Fitting a minibinder to a Methanospirillum PAS domain protein

The starting design is a 65-residue minibinder with three helices, modelled against a PAS domain-containing protein from Methanospirillum. Its third helix lies between a helix and the strands of the target, with the other two helices flanking it. Every structure and outcome here is a computed prediction, and no binding has been measured.

Target sequence: MEYGNLIFDGIIFDDTDRRKRDELVRLLAKISDEFPASVTVHDYDGNMLYANEQTFLLHGYTSQEFLSKNLHELDALESEQLINERMKMLQERNEIEFDAEHYHKNGSIIPLHVFVKKIAWEGKDVLLSIATRLTP

Starting design: PSFGEIAKFIVKFLKEFVEEFGDEETKREFREMAEKADGNIDYLILIIVFVFLKLLAEERRERRR

In silico complex, binder last:
């Protein structure tokens, strides 16, 4: 056993404020990745800025493949009017909720319930989405 | 413990962290989301990811210096 207490170091106790922040970042990233739903961040043009591990698993993509995609490429309805309408709503509202369908990498349809919230990140408004798989 | 119980616990820790270290915008957004959460798992995870993204942005700024 190389480390006597490493398992218990998930919470910062004894270090500088910077070290406490870095350990917290790792914890929250793990929570996001283990959350049993797709969590993504995108801009108003649909460019992906962040996605958790469950997003990759749900869609059948690697992280690199998924993060190179635009929301318009994922939406099975393929109507830019639906996406543009939702983006318009989010200019005036802080959150919306809707059902959608995404393409899996293999071409199959993933039915989803989507919750979107506008948040401020790095000096601009971005869209944080939580999508859960609809079950029959 | 359930994922919802874990999320509640984490948000409680994040409240103290955000109140001590957050800028005024982050505090306001956190408080607004926390008021709406009322134990709802989607809002709890929203808060967790929100704080995570704010911390990540701060980490990126420090690396560029």
């Amino acid at each position: 056993m190389e480390y006597g207490n490493l398992i218990f170091d998930g919470i910062i106790f004894d270090d500088t404020d910077r070290r406490k922040r870095d350990e917290l970042v790792r914890l929250l990233a793990k929570i996001s990745d283990e959350f049993p739903a797709s969590v993504t961040v995108h801009d108003y043009d649909g460019n992906m800025l962040y996605a958790n591990e469950q997003t990759f698993l749900l869609h059948g993509y690697t992280s690199q493949e998924f993060l190179s995609k635009n929301l318009h490429e994922l939406d099975a309805l393929e109507s830019e009017q639906l996406i543009n309408e939702r983006m318009k709503m989010l200019q005036e509202r802080n959150e919306i909720e809707f059902d959608a369908e995404h393409y899996h990498k293999n071409g199959s349809i993933i039915p989803l319930h989507v919750f979107v919230k506008k948040i401020a990140w790095e000096g601009k408004d971005v869209l944080l989405s939580i999508a859960t798989r609809l079950t029959p | 413990p359930s994922f919802g119980e874990i999320a509640k616990f984490i948000v409680k820790f994040l409240k103290e962290f955000v109140e001590e270290f957050g800028d005024e915008e982050t505090k306001r957004e956190f408080r607004e989301m926390a008021e709406k959460a009322d134990g709802n798992i989607d809002y709890l995870i929203l808060i967790i990811v929100f704080v995570f993204l704010k911390l990540l942005a701060e980490e990126r700024r420090e690396r560029r210096r």

The binder's first and third helices meet a greasy stripe on the target helix, including target L24, L28 and I31. The third also reaches strand residues such as target F115 and L128, while the second hydrogen bonds to the backbone of target A120. Each round tries one replacement in the running best. Residues belong to the binder unless marked as the target's.

Q: Round 1 tries I45M in the third helix, where isoleucine rests against target F35 and I130. What does methionine do?

A: Predicted binding is improved, and I45M enters the running best. Methionine keeps target F35 and trades target I130 for I31. Its longer, flexible chain probably reaches the target helix more easily.

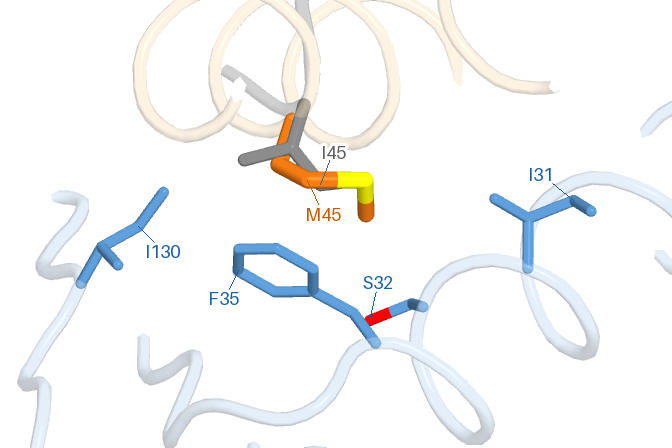
I45M beside target I31, S32, F35 and I130, with the old side chain gray, the new one orange and target residues blue. Throughout, dashed lines are the polar contacts of just the one model drawn; the text counts only contacts that most of the models share.

Q: One turn along, I48 touches target L28 and I31. How does I48V fare in round 2?

A: It ranks worse, so isoleucine stays. Valine reaches the same residues, but with one carbon fewer it likely fills the space less snugly.

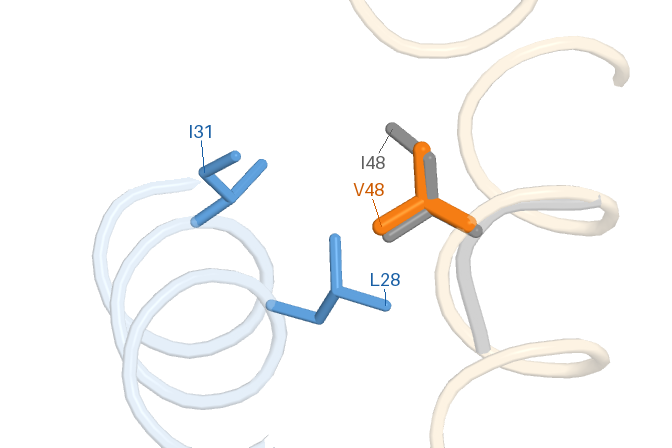
I48V with target L28 and I31.

Q: M45 now lies against target I31 and F35. What happens with M45Q in round 3?

A: The design is expected to be a far weaker binder. Glutamine touches target F35 and I130 but loses target I31, and the binder's I41 also leaves target F35. Although similar to methionine in length, it carries a polar amide that probably suits this oily patch poorly.

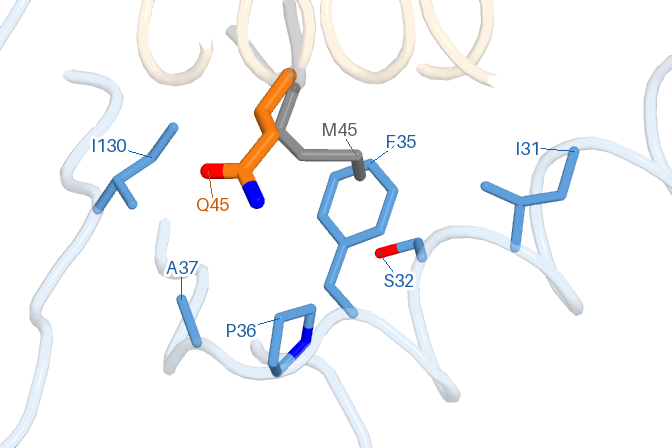
M45Q among target I31, S32, F35, P36, A37 and I130.

Q: Round 4 makes F13V in the first helix, where the ring has no consistent contact with the target. Does it matter?

A: The calculation disfavors it. Valine has no lasting contact either, so direct contacts do not explain the result. The ring may help support the binder's own fold.

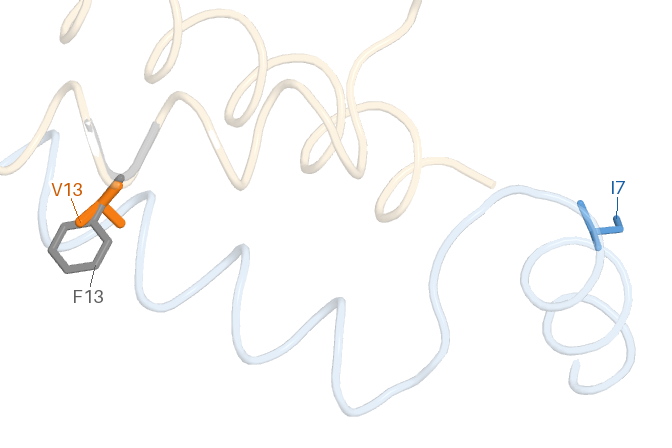
F13V, shown with target I7.

Q: V51, in the third helix, leans on target L28. What does V51I bring in round 5?

A: Predicted binding is essentially unchanged, and valine stays. Isoleucine still meets target L28, suggesting that the extra carbon fits but adds little.

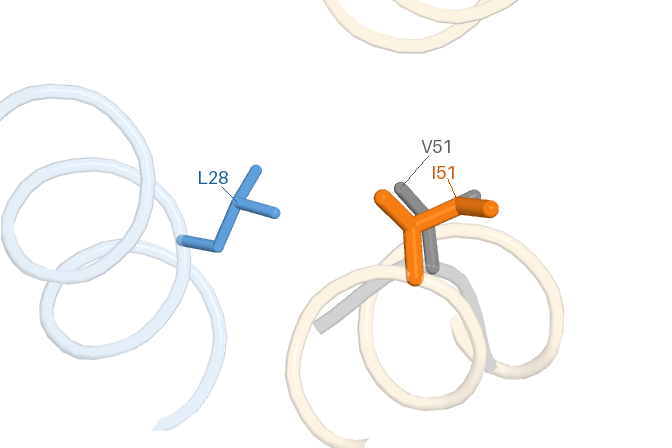
V51I next to target L28.

Q: L53 touches target V41 and W121 and makes a backbone hydrogen bond to the latter. How does L53V do in round 6?

A: It is a poorer predicted binder. Valine touches target I119 and W121, but the hydrogen bond and the contact with target V41 are gone. Leucine's longer reach seems useful here.

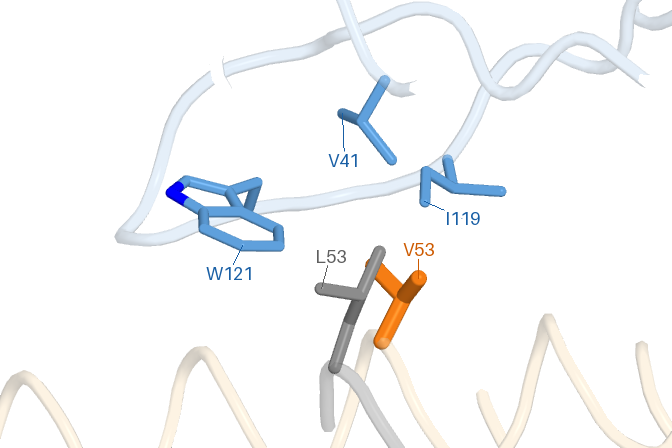
L53V with target V41, I119 and W121.

Q: Near the start of the first helix, F3 sits against target I31, E34 and F35. What follows from F3M in round 7?

A: Predicted binding is reduced. Methionine finds no stable contact, and I48 also loses touch with target L28 and I31. The ring may hold this end of the binder in place for the third helix.

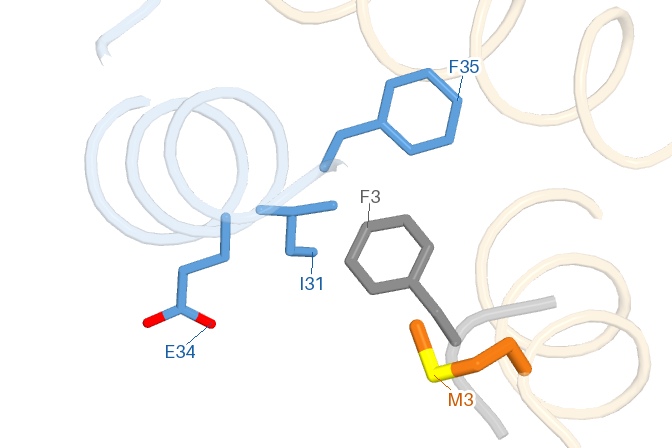
F3M near target I31, E34 and F35.

Q: Round 8 tries F52L in the third helix, where the ring nestles among target V25, L28, A29 and Y50. How does leucine compare?

A: It ranks better, and F52L is carried forward. Leucine keeps the same partners, while I10 now reaches target L27 and V49 reaches target Y50, though L53's side chain leaves target W121. A smaller hydrophobic residue may let the surrounding surfaces settle together.

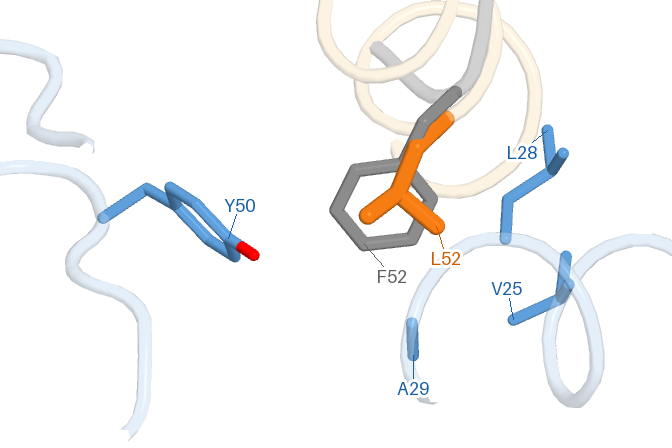
F52L among target V25, L28, A29 and Y50.

Q: F21, late in the first helix, has no regular partner on the target. What does F21Y change in round 9?

A: The ranking is about the same, and the replacement is not kept. Tyrosine forms a hydrogen bond to target K20, but at the edge of an interface such a bond may simply replace one to water.

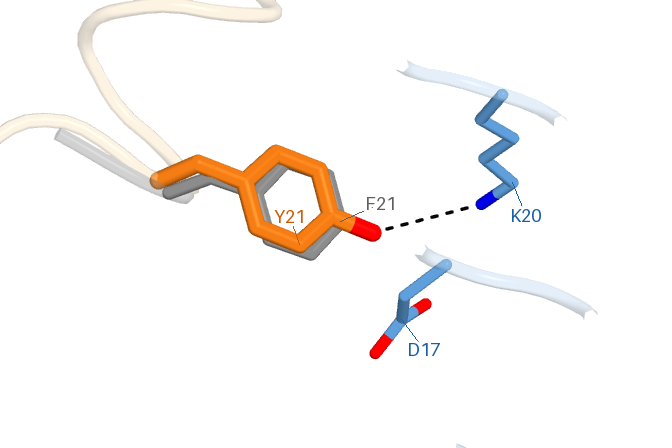
F21Y with target D17 and K20.

Q: In the same helix, L14 contacts target L24 and L28. How does round 10's L14M turn out?

A: It is strongly disfavored by the calculation. Methionine touches the same leucines, while contacts shift elsewhere and a salt bridge between K36 and target E95 disappears. The local contacts offer no clear explanation, though leucine's branched shape may fit better.

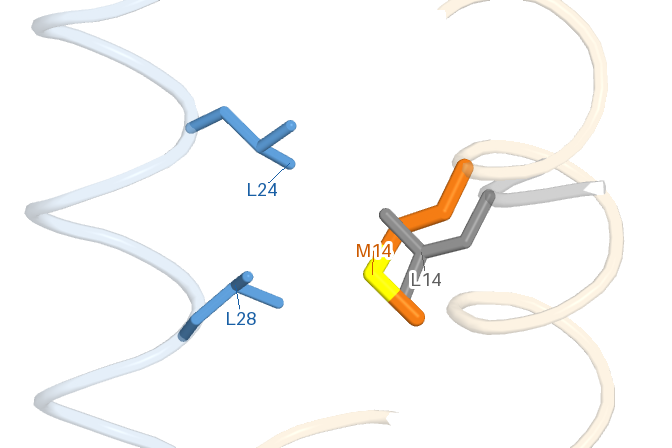
L14M against target L24 and L28.

Q: E29, in the second helix, hydrogen bonds to the backbone of target A120. What is the effect of E29M in round 11?

A: Predicted binding holds about level, so glutamate remains. Methionine gives up the hydrogen bond and lies against target I119 and A120, apparently an even trade.

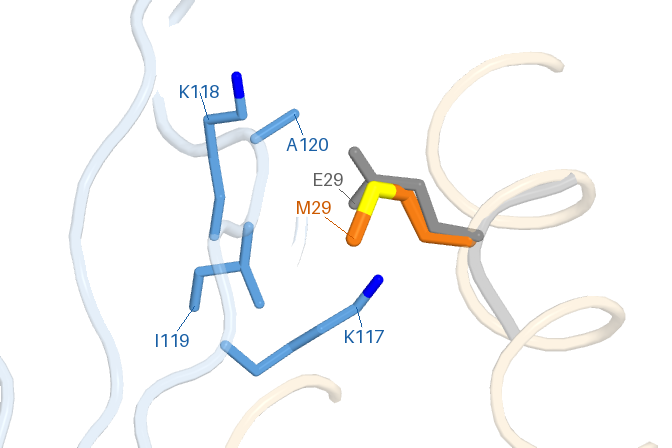
E29M beside target K117, K118, I119 and A120.

Q: Round 12 returns to I48 and its contacts with target L28 and I31. What about I48W?

A: This ranks far worse. The binder can no longer be placed reliably on the target, so no new contacts can be trusted. Tryptophan is probably too bulky for the space.

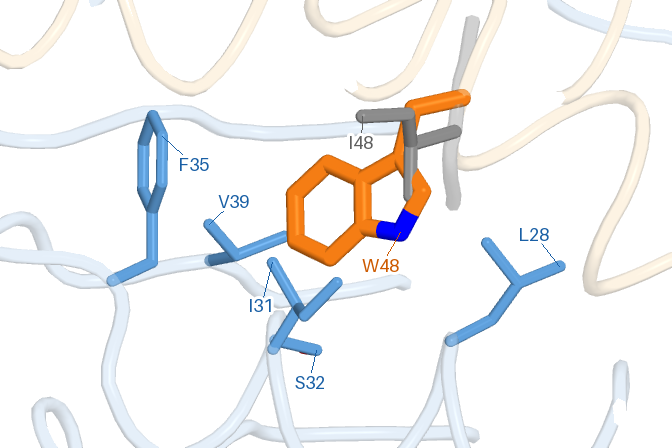
I48W with target L28, I31, S32, F35 and V39.

Q: With F52L in place, I48 still meets target L28 and I31. How does I48V fare in round 13?

A: Predicted binding is sharply reduced. Valine keeps both partners, while I10 shifts from target L27 to I31. The shorter side chain may change how the binder seats along the target helix.

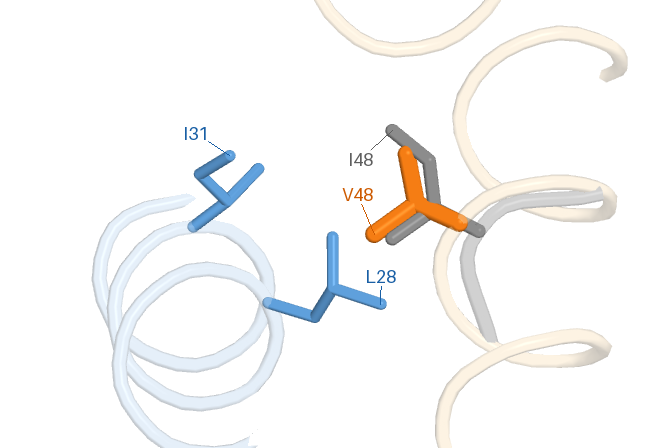
I48V beside target L28 and I31.

Q: Round 14 puts V51S where valine touches target L28. What does serine do?

A: It makes a much poorer predicted binder. Serine only grazes target L28. Since isoleucine is tolerated here, the position appears to need a nonpolar side chain large enough to cover that leucine.

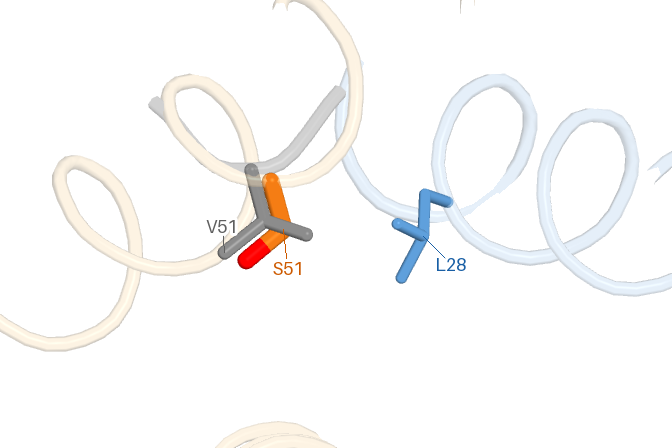
V51S next to target L28.

Q: F17, in the first helix, rests on target L24. What comes of F17P in round 15?

A: The design ranks far worse. Proline still touches target L24, but F3 loses its hold on target I31, E34 and F35. Proline lacks the backbone NH that a helix uses for hydrogen bonding, so it likely distorts the helix and displaces its far end.

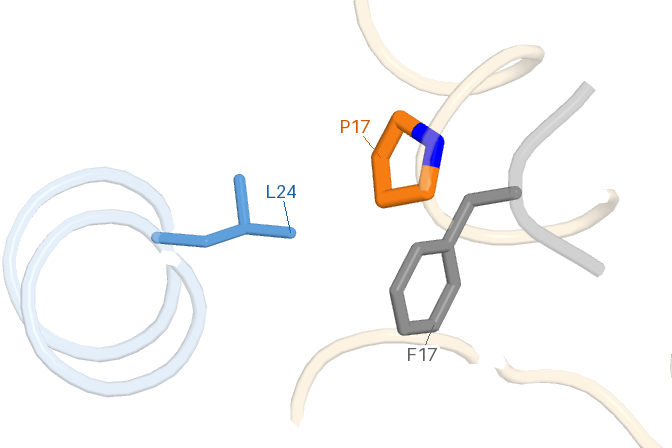
F17P with target L24.

Q: From the third helix, L46 reaches target F115, K117, L128 and I130 on the strands. How does L46V do in round 16?

A: The calculation favors it, and L46V joins the running best. Valine keeps only target K117 and L128, while D42 comes against target F115 and near the like-charged target E97. L53 also loses its backbone hydrogen bond. These contacts do not readily explain the gain, but a shorter side chain may let the helix sit closer to the strands.

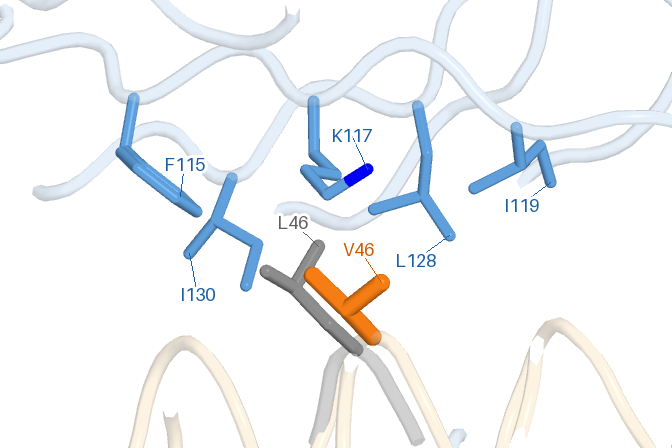
L46V facing target F115, K117, I119, L128 and I130.

Q: Round 17 applies I48V to this new running best, where isoleucine again touches target L28 and I31. What is the result?

A: A far weaker binder is expected. Valine retains those contacts, but F3 loses target I31 and E34, and I10 loses target L27. Isoleucine's extra carbon may help keep the first helix seated too.

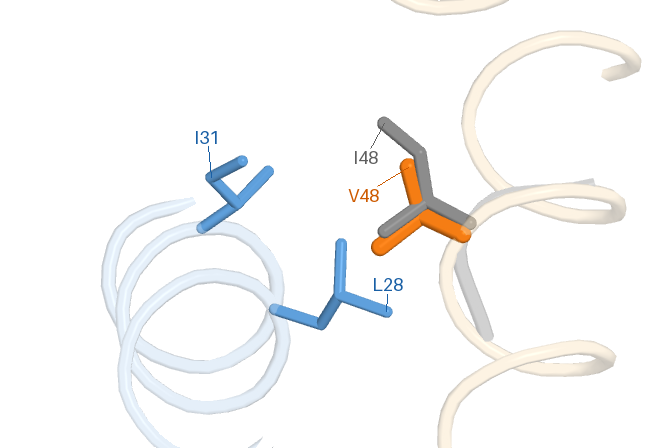
I48V against target L28 and I31.

Q: In the running best, F13 now touches target L24. What does F13L do in round 18?

A: It ranks about the same, and phenylalanine stays. Leucine makes no persistent target contact. Set beside the earlier valine result, this hints that bulk or helix-forming tendency matters more here than touching the target.

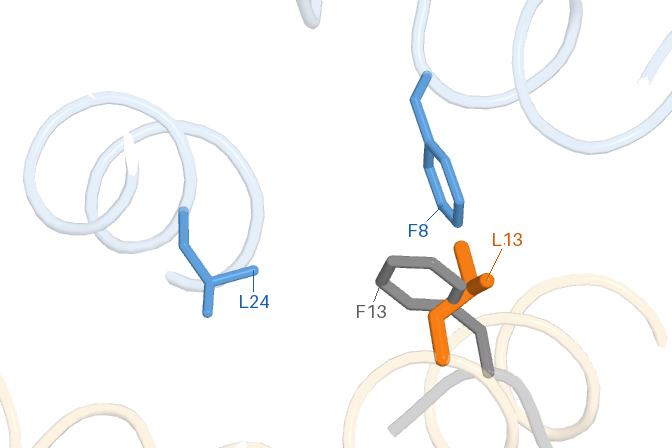
F13L, shown with target F8 and L24.

Q: V46 contacts target K117 and L128. How does V46T compare in round 19?

A: Predicted binding is about unchanged, so valine is retained. Threonine has nearly the same shape and keeps the same partners, suggesting that compactness counts for more here than being strictly nonpolar.

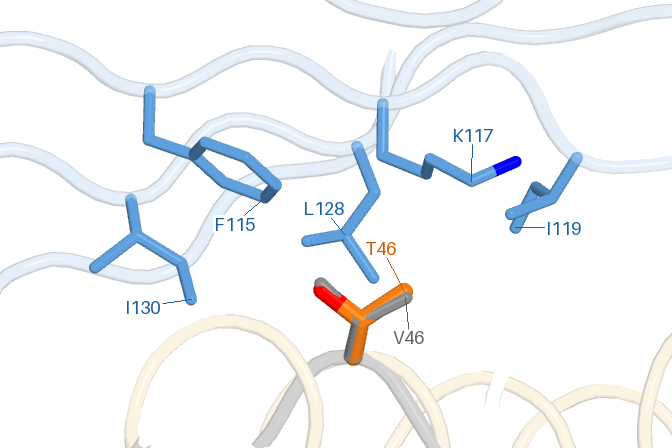
V46T facing target F115, K117, I119, L128 and I130.

The overall best design carries I45M, L46V and F52L, all in the third helix. It ranks far better than the start, and its interface is predicted with confidence.

Final design: PSFGEIAKFIVKFLKEFVEEFGDEETKREFREMAEKADGNIDYLMVIIVFVLLKLLAEERRERRR

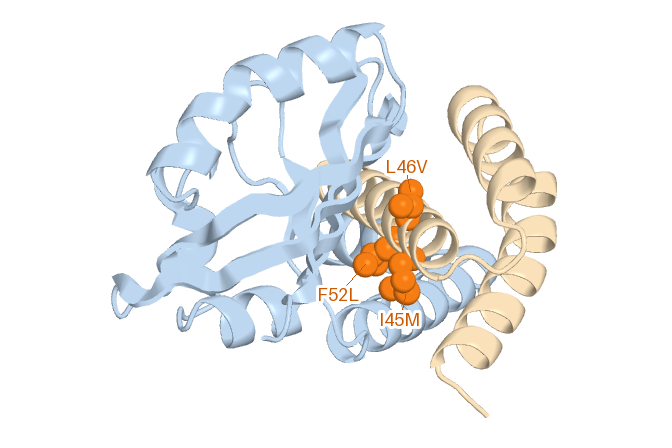
The final complex, with the target pale blue, the binder pale orange and the side chains from I45M, L46V and F52L as orange spheres.

The predictions favor a closely fitted hydrophobic third helix between the target's helix and strands. Toward the target helix, they prefer methionine at 45 against target I31 and F35, isoleucine at 48 against target L28 and I31, valine or isoleucine at 51, and leucine over phenylalanine at 52. Toward the strands, they prefer a compact valine or threonine at 46 and leucine over valine at 53. The first helix completes the interface, with an aromatic F3 by target F35, and L14 and F17 over target L24. Positions 21 and 29 look more forgiving, since gaining or trading a hydrogen bond there changes little.

The calculations argue against polar side chains at 45 and 51, valine or tryptophan at 48, methionine at 3 or 14, valine at 13 and proline at 17. Against this target, the modelled fit seems to depend on side-chain size and shape, even when a replacement touches exactly the same residues.